How does a small helical protein grip a surface made largely of aromatic rings and aliphatic side chains? It has to bury that surface closely, without crowding it or stranding polar groups away from water. The target here is an SRPBCC family protein from Rachicladosporium, and the binder is a 63-residue, three-helix minibinder. All structures and outcomes are computed by a model, so real binding may differ.

Target: MSIFKYPLIVNETIIDSSPAEVRTFLLDFNNIKLWTLTSKLIKDLLIERGETHEQVAGIDAKEGDIIKVLSTQVGWADATIYINTPTHFGYQGGAYGFKAQHWWEFLPLGPENDSKTRFRHCEQMSGWSAPLFWPRSPLHSWLKGLFDGFDKELKAVVEQQSSSS

Starting binder: RKLTREEEEMMERFVEDAVAAVKQEDPDASDEELERLKRDAAELFRLVFSGDPEAVMKFLFRS

Folding the sequences together gives this model.
Amino acid sequence: MSIFKYPLIVNETIIDSSPAEVRTFLLDFNNIKLWTLTSKLIKDLLIERGETHEQVAGIDAKEGDIIKVLSTQVGWADATIYINTPTHFGYQGGAYGFKAQHWWEFLPLGPENDSKTRFRHCEQMSGWSAPLFWPRSPLHSWLKGLFDGFDKELKAVVEQQSSSS
Amino acid sequence: RKLTREEEEMMERFVEDAVAAVKQEDPDASDEELERLKRDAAELFRLVFSGDPEAVMKFLFRS
Repeated sequence: MSIFKYPLIVNETIIDSSPAEVRTFLLDFNNIKLWTLTSKLIKDLLIERGETHEQVAGIDAKEGDIIKVLSTQVGWADATIYINTPTHFGYQGGAYGFKAQHWWEFLPLGPENDSKTRFRHCEQMSGWSAPLFWPRSPLHSWLKGLFDGFDKELKAVVEQQSSSS
Repeated sequence: RKLTREEEEMMERFVEDAVAAVKQEDPDASDEELERLKRDAAELFRLVFSGDPEAVMKFLFRS
């Protein structure tokens, strides 16, 4: 239980591809290192069924599965999948004094426009060290920049793939 | 760089709040654990203002 639900980081990017296409592309984690070439956030991802350590495809991930994230900043870290729906994919974990939920949203651009995606990249933090991420702080701004960099690479590769086919 | 007086006051509040949060979650925390927590919280706060966010992340994930 944490009484410090401190800041929500949100980065939004409009991607010229449908939510299902963006989601399917992003969750193909076997290919993530092929397009995250300049990422300072995430270099690799894989999912294991916790009981068997069997690798599971990102699109097949279930609540409770372990996601192993190769972070550029800190190396390999484990987290737990807590949501995987057509519109949301997220994992949660912690570090020293710090808990976070990290998720992506794959939303239509509007109620009548599902040929484009409102892609949201979010993190909600808690714990005694979470206030270090207060809005407009150096740490908050820096992390939001890392999200933006990752999201722009995703946008570029998804849109390039769509226009090429 | 040195913290301003305002930033030092922010740090003191951050450290106090961290201690209070840990005591609430672990009432049996020893004085030694709480003193280490105070030092760690202060160091993390200073790292944020030193312009080295990568060091903050490494600190958070190293232990």

Each variant is compared with its parent, the best design so far, and its substitutions are discarded unless it replaces that parent. Target residues are marked as such; all others belong to the binder.

What happens when Q24W, F45Y and F61M are made together?

Prediction: Affinity is expected to fall. In helix 3, F61 lies against target V74 and A95, whereas methionine keeps only V74, perhaps because a flexible chain covers less than a ring. Y45 loosens the contact with target L132, and W24 merely grazes target M1.

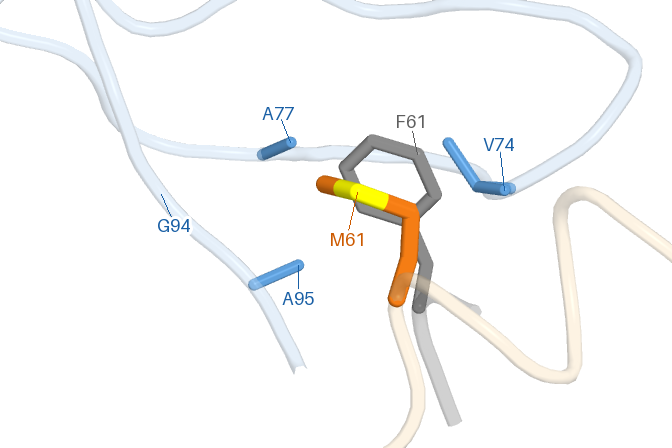
F61M beside target V74, A77 and A95, with the old side chain gray, the new one orange and target residues blue. Here and below, any dashes link polar atoms that lie close in one sampled model; the text counts only contacts that most of the models share.

How does the binder respond to E25Y, L37Y and A41P?

Prediction: These are expected to reduce affinity sharply, and no reliable bound arrangement emerges. In the parent, L37 rests on target W128, A41 skims it, and E25 makes no lasting contact. Proline lacks the backbone NH that helices rely on, so it may disrupt helix 2.

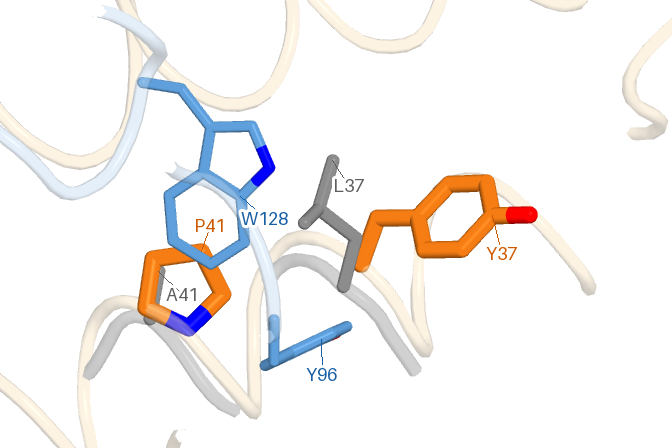
L37Y and A41P with target Y96 and W128.

What follows from L37F, D40H and P53D?

Prediction: A large loss of affinity is expected, with the binder's placement uncertain. The parent's D40 hydrogen-bonds to target Y96, while L37 and P53 meet target W128 and W142, respectively. Losing that bond, enlarging residue 37 or placing a charge beside tryptophan could each contribute.

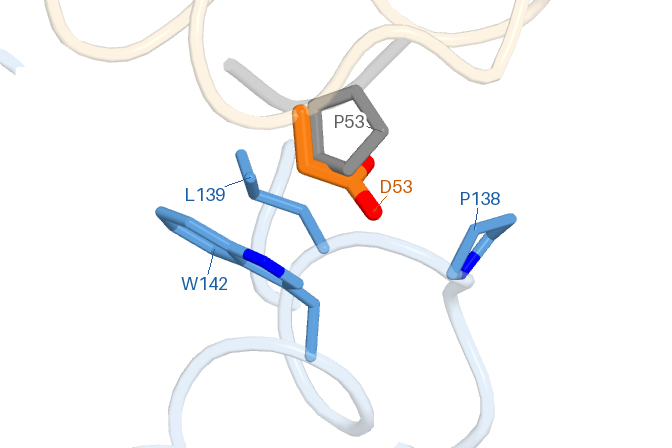
P53D with target P138, L139 and W142.

How does a variant with L37K, P53M and F61M fare?

Prediction: It is expected to bind much more weakly. M53 extends proline's contact with target W142 to P138 and L139, but M61 again loses target A95. K37 still meets target W128, though V22 no longer does. The charge near that ring may be costly.

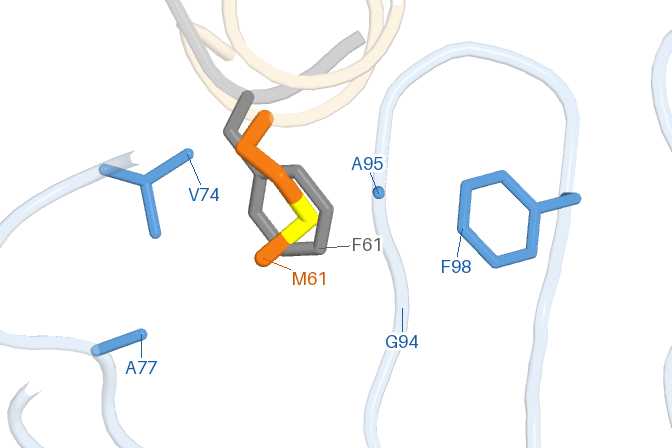
F61M with target V74, A77, A95 and F98.

What do P53F and L60H do in helix 3?

Prediction: The pair is expected to enhance affinity, and this variant becomes the parent. F53 spreads over target P138, L139 and W142, where proline reaches only W142. H60 keeps leucine's backbone hydrogen bond to target Y96 and its contact with F133, adding packing on target F98 and S129 and a hydrogen bond to that serine. Broader nonpolar cover and a matched polar group are both plausible benefits.

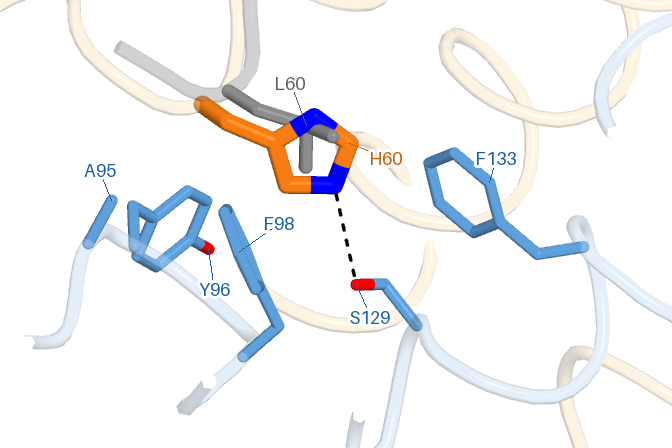
L60H with target Y96, F98, S129 and F133.

What is the effect of D17T with A41D?

Prediction: The substitutions are expected to reduce affinity. Residue 17 shifts from target M1 to F4. D41 lies against target W128, as A41 does in the parent, and F14 loses that ring. A carboxylate there probably sheds water without gaining a suitable partner.

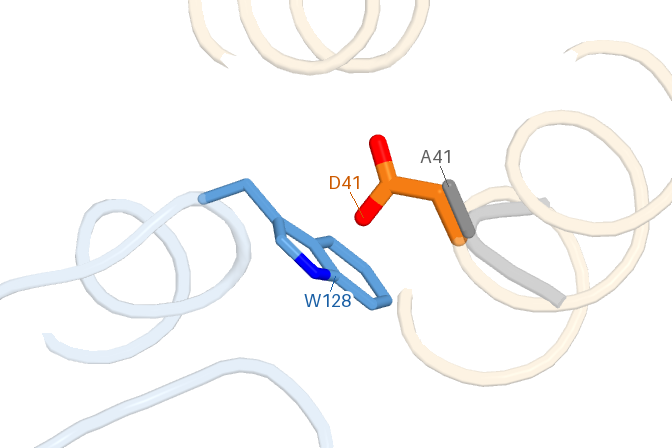
A41D with target W128.

Where do L47M, V48A and H60L leave the design?

Prediction: Expected affinity is essentially unchanged, and the parent stays. Residue 47 has no stable target contact either way, and A48 only brushes target L132 and L139, which valine covers. L60 retains the backbone bond to target Y96 but loses the bond to S129. The histidine thus appears dispensable, hinting that F53 matters more to the earlier gain.

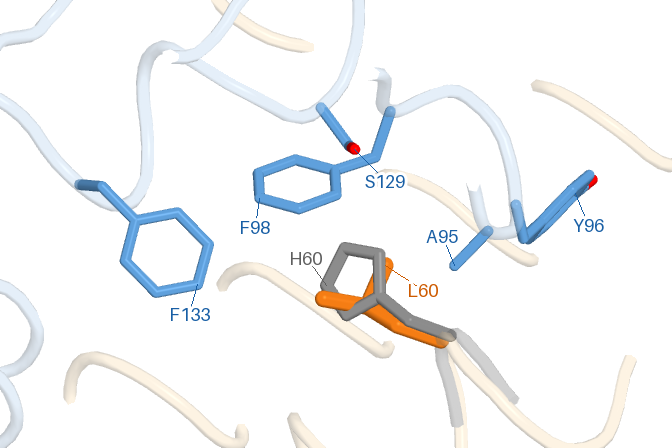
H60L with target Y96, F98, S129 and F133.

How do D17E, A41V and K58E affect the complex?

Prediction: Weaker binding is expected. E17 trades target M1 for F4, V41 stays on target W128, and residue 58 remains marginal to target Q73 and V74. Meanwhile F14 slides from target W128 and S129 toward W134, suggesting a less favorable seat for helix 1.

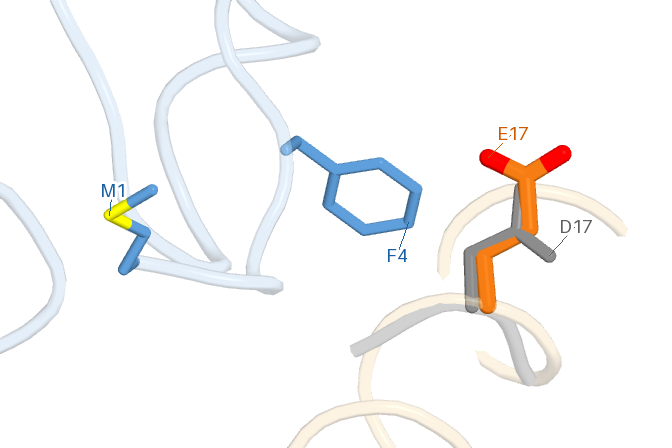
D17E with target M1 and F4.

What comes of pairing A18K with F53M?

Prediction: Affinity is expected to drop steeply, and the model cannot place the binder with confidence. A18 in helix 1 sits against target W128, where a long, charged lysine may not fit. Methionine also removes the ring covering target P138, L139 and W142.

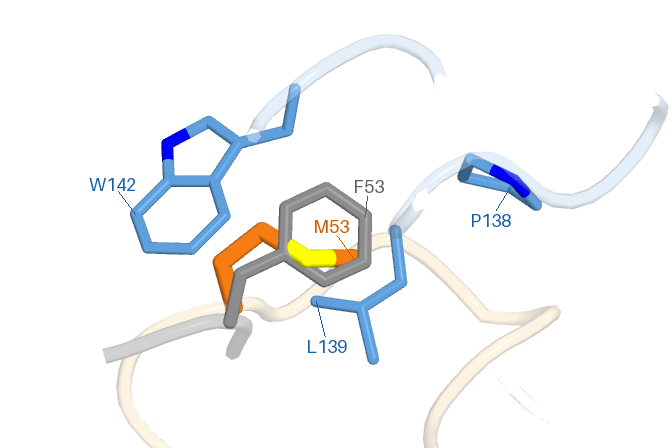
F53M with target P138, L139 and W142.

What results from A41K, E54L and M57N?

Prediction: The set is expected to reduce affinity greatly, leaving no dependable pose. In the parent, A41 meets target W128 and M57 bridges target F133 and W142, while E54 is peripheral. Lysine and asparagine are probably poor partners for these aromatic surfaces.

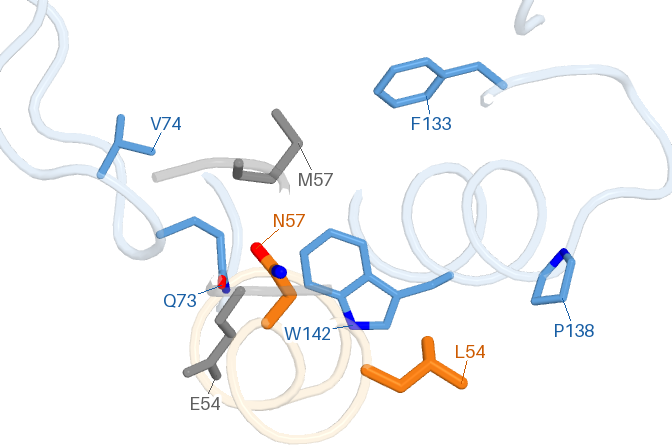
M57N and E54L, overlaid on the parent's pose, with target Q73, F133 and W142.

How does the design take A18G, F53L and E54T?

Prediction: A decline in affinity is expected. G18 nearly loses alanine's contact with target W128, and glycine tends to destabilize helices. L53 reaches the same target residues as phenylalanine, though with less surface, and T54 stays at the margin near target Q73.

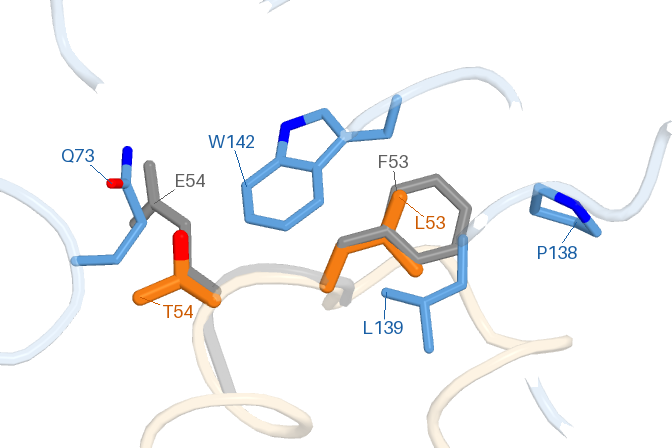
F53L and E54T with target Q73, P138, L139 and W142.

What about F14T, L37Y and H60T?

Prediction: Together they are expected to reduce affinity severely. F14 spans target W128, S129, P131 and L132, but threonine only skims the last two. T60 keeps the backbone bond and target F98 while losing S129 and F133. Y37 adds target Y96 to W128, apparently too little to offset the smaller side chains.

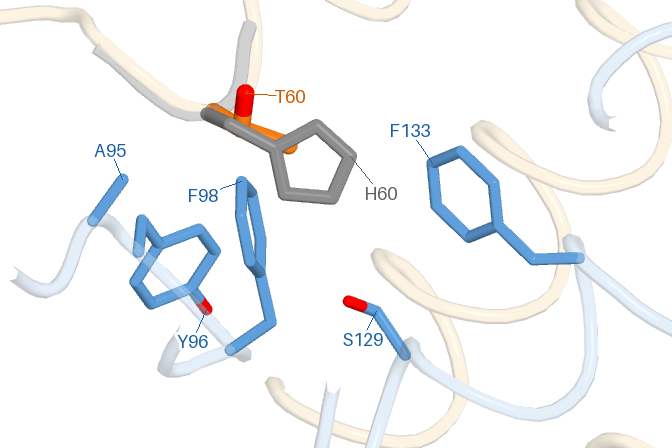
H60T with target Y96, F98, S129 and F133.

What do A41V and F49Y bring to helix 2?

Prediction: No real change in affinity is expected, so the parent is retained. V41 meets target W128 as alanine does, suggesting room for a small nonpolar group. Y49 gains target P138 where phenylalanine has no steady contact, while F14 loses target W128.

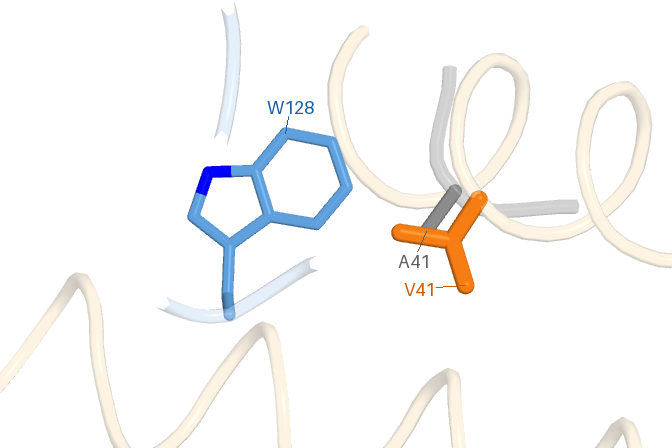
A41V with target W128.

What if helix 2 carries L37K, L44H and F45M?

Prediction: Far lower affinity is expected, and the bound position becomes uncertain. The parent's L37 and L44 both cover target W128, with L44 also on L132, which F45 just touches. Making both leucines polar plausibly undermines this hydrophobic center.

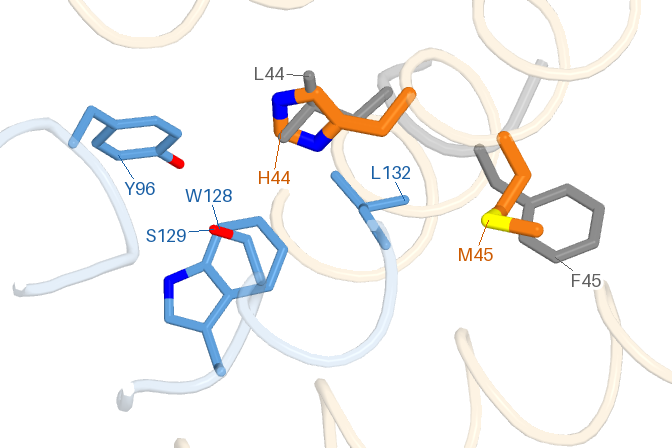
L44H and F45M with target Y96, W128, S129 and L132.

How do F49Y, K58R and F61Y work together?

Prediction: They are expected to enhance affinity, and all three pass into the new parent. Y49 again picks up target P138. Y61 keeps phenylalanine's contacts with target V74, A77, A95 and F98, and R58, like lysine, hardly reaches target Q73 and V74. Since F49Y with A41V gives no gain, these contacts do not fully explain the result.

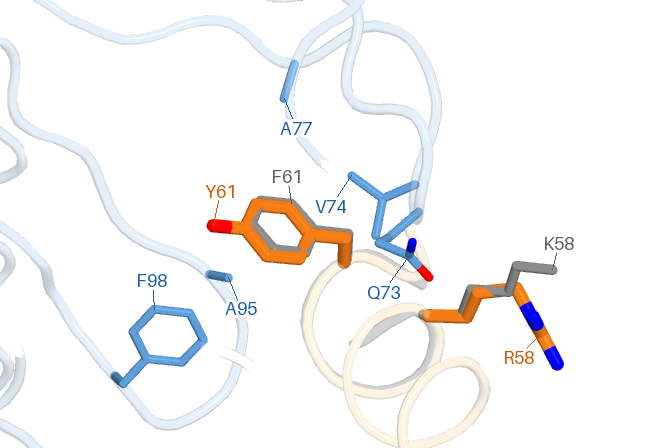
F61Y and K58R with target Q73, V74, A77, A95 and F98.

What is the outcome of L44F with E54D?

Prediction: The pair is expected to reduce affinity substantially. F44 adds target S129 and F133 to leucine's W128 and L132, and the formerly peripheral residue 54 gains a salt bridge to target K40 and a hydrogen bond to Q73. However, M57 loses target F133 and Y61 loses F98. The larger ring may displace helix 3, so added contacts need not mean a better fit.

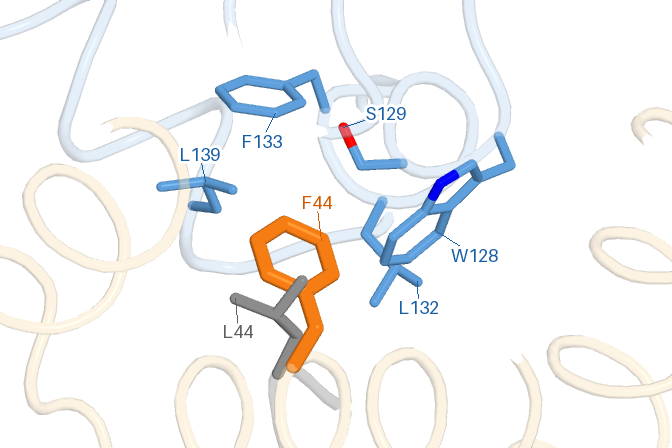
L44F with target W128, S129, L132 and F133.

How does the interface handle F53I and F59I?

Prediction: Affinity is expected to decrease. I53 keeps target L139 and W142 but loses P138, while I59 stays on target Y96. Both M57 and H60 lose target F133. The smaller, branched side chains may seat helix 3 less well than rings do.

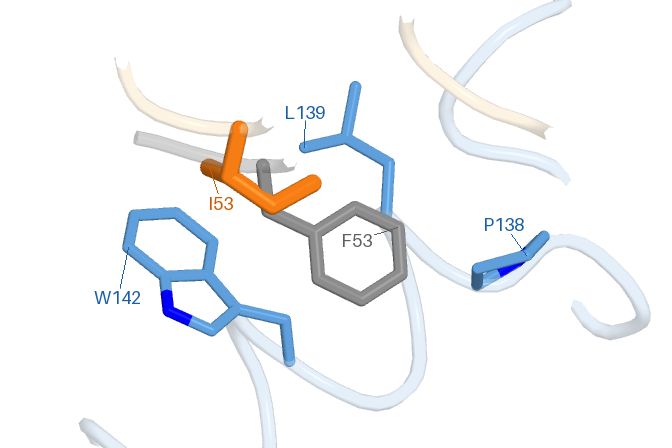
F53I with target P138, L139 and W142.

What happens with F53Y, H60Y and Y61W?

Prediction: This variant is expected to bind less tightly. Each new ring keeps its predecessor's target contacts, including the hydrogen bonds from position 60 to target Y96 and S129, though M57 moves from target F133 to Q73. Crowding is possible, but the contacts give no clear cause.

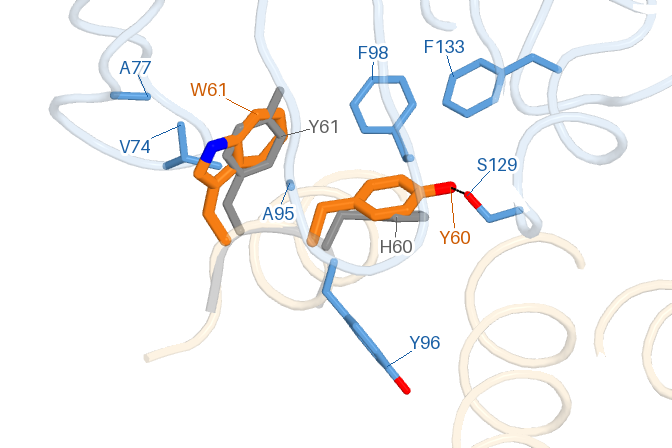
H60Y and Y61W with target V74, A95, Y96, F98, S129 and F133.

What do V48A, F53L and Y61D do to the parent?

Prediction: A major reduction in affinity is expected. D61 retains only target V74, giving up A77, A95 and F98. A48 loses target P138 and barely reaches L132 and L139, while L53 keeps phenylalanine's partners. Since V48A and F53L each appear in milder outcomes, the charge on a nonpolar patch is the likeliest culprit.

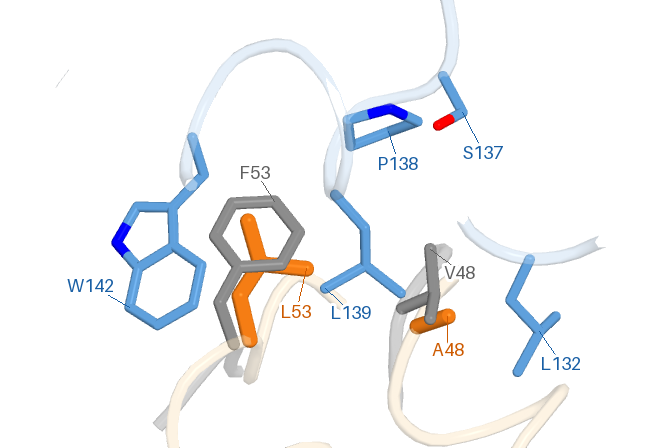
F53L and V48A with target L132, P138, L139 and W142.

The best design overall carries F49Y, P53F, K58R, L60H and F61Y. It has a confidently modelled interface and is expected to bind more tightly than the start.

Final binder: RKLTREEEEMMERFVEDAVAAVKQEDPDASDEELERLKRDAAELFRLVYSGDFEAVMRFHYRS

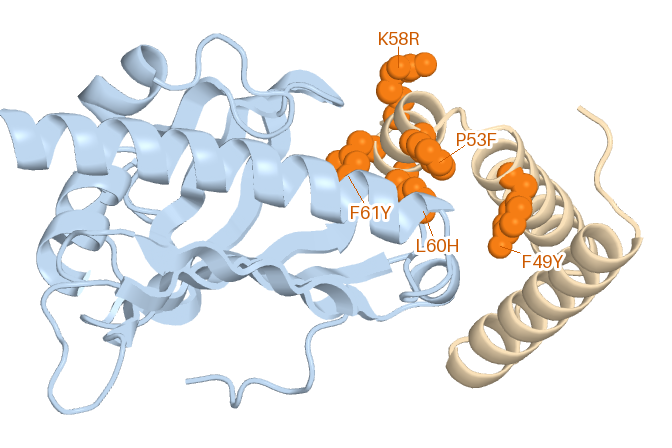
The final complex, with the target pale blue, the binder pale orange and side chains that differ from the start as orange spheres.

What does this target want from a binder? Since the substitutions come in groups, single-position preferences remain inferences. The predictions favor a close nonpolar shell around target W128 and L132: a ring at 14, alanine at 18, valine at 22, leucines at 37 and 44, and alanine or possibly valine at 41. They also favor phenylalanine at 53 over target P138, L139 and W142, methionine at 57 between target F133 and W142, and tyrosine or phenylalanine at 61 on target V74, A77, A95 and F98. V48, Y49, V56 and F59 complete the cover.

The favored designs hydrogen-bond to target Y96 through D40 and the backbone of residue 60, where histidine can also bond to target S129 but leucine seems tolerated. The predictions argue against charges at 18, 37, 41, 53 or 61, proline within helix 2, smaller side chains at 14 or 53, and extra bulk at 44.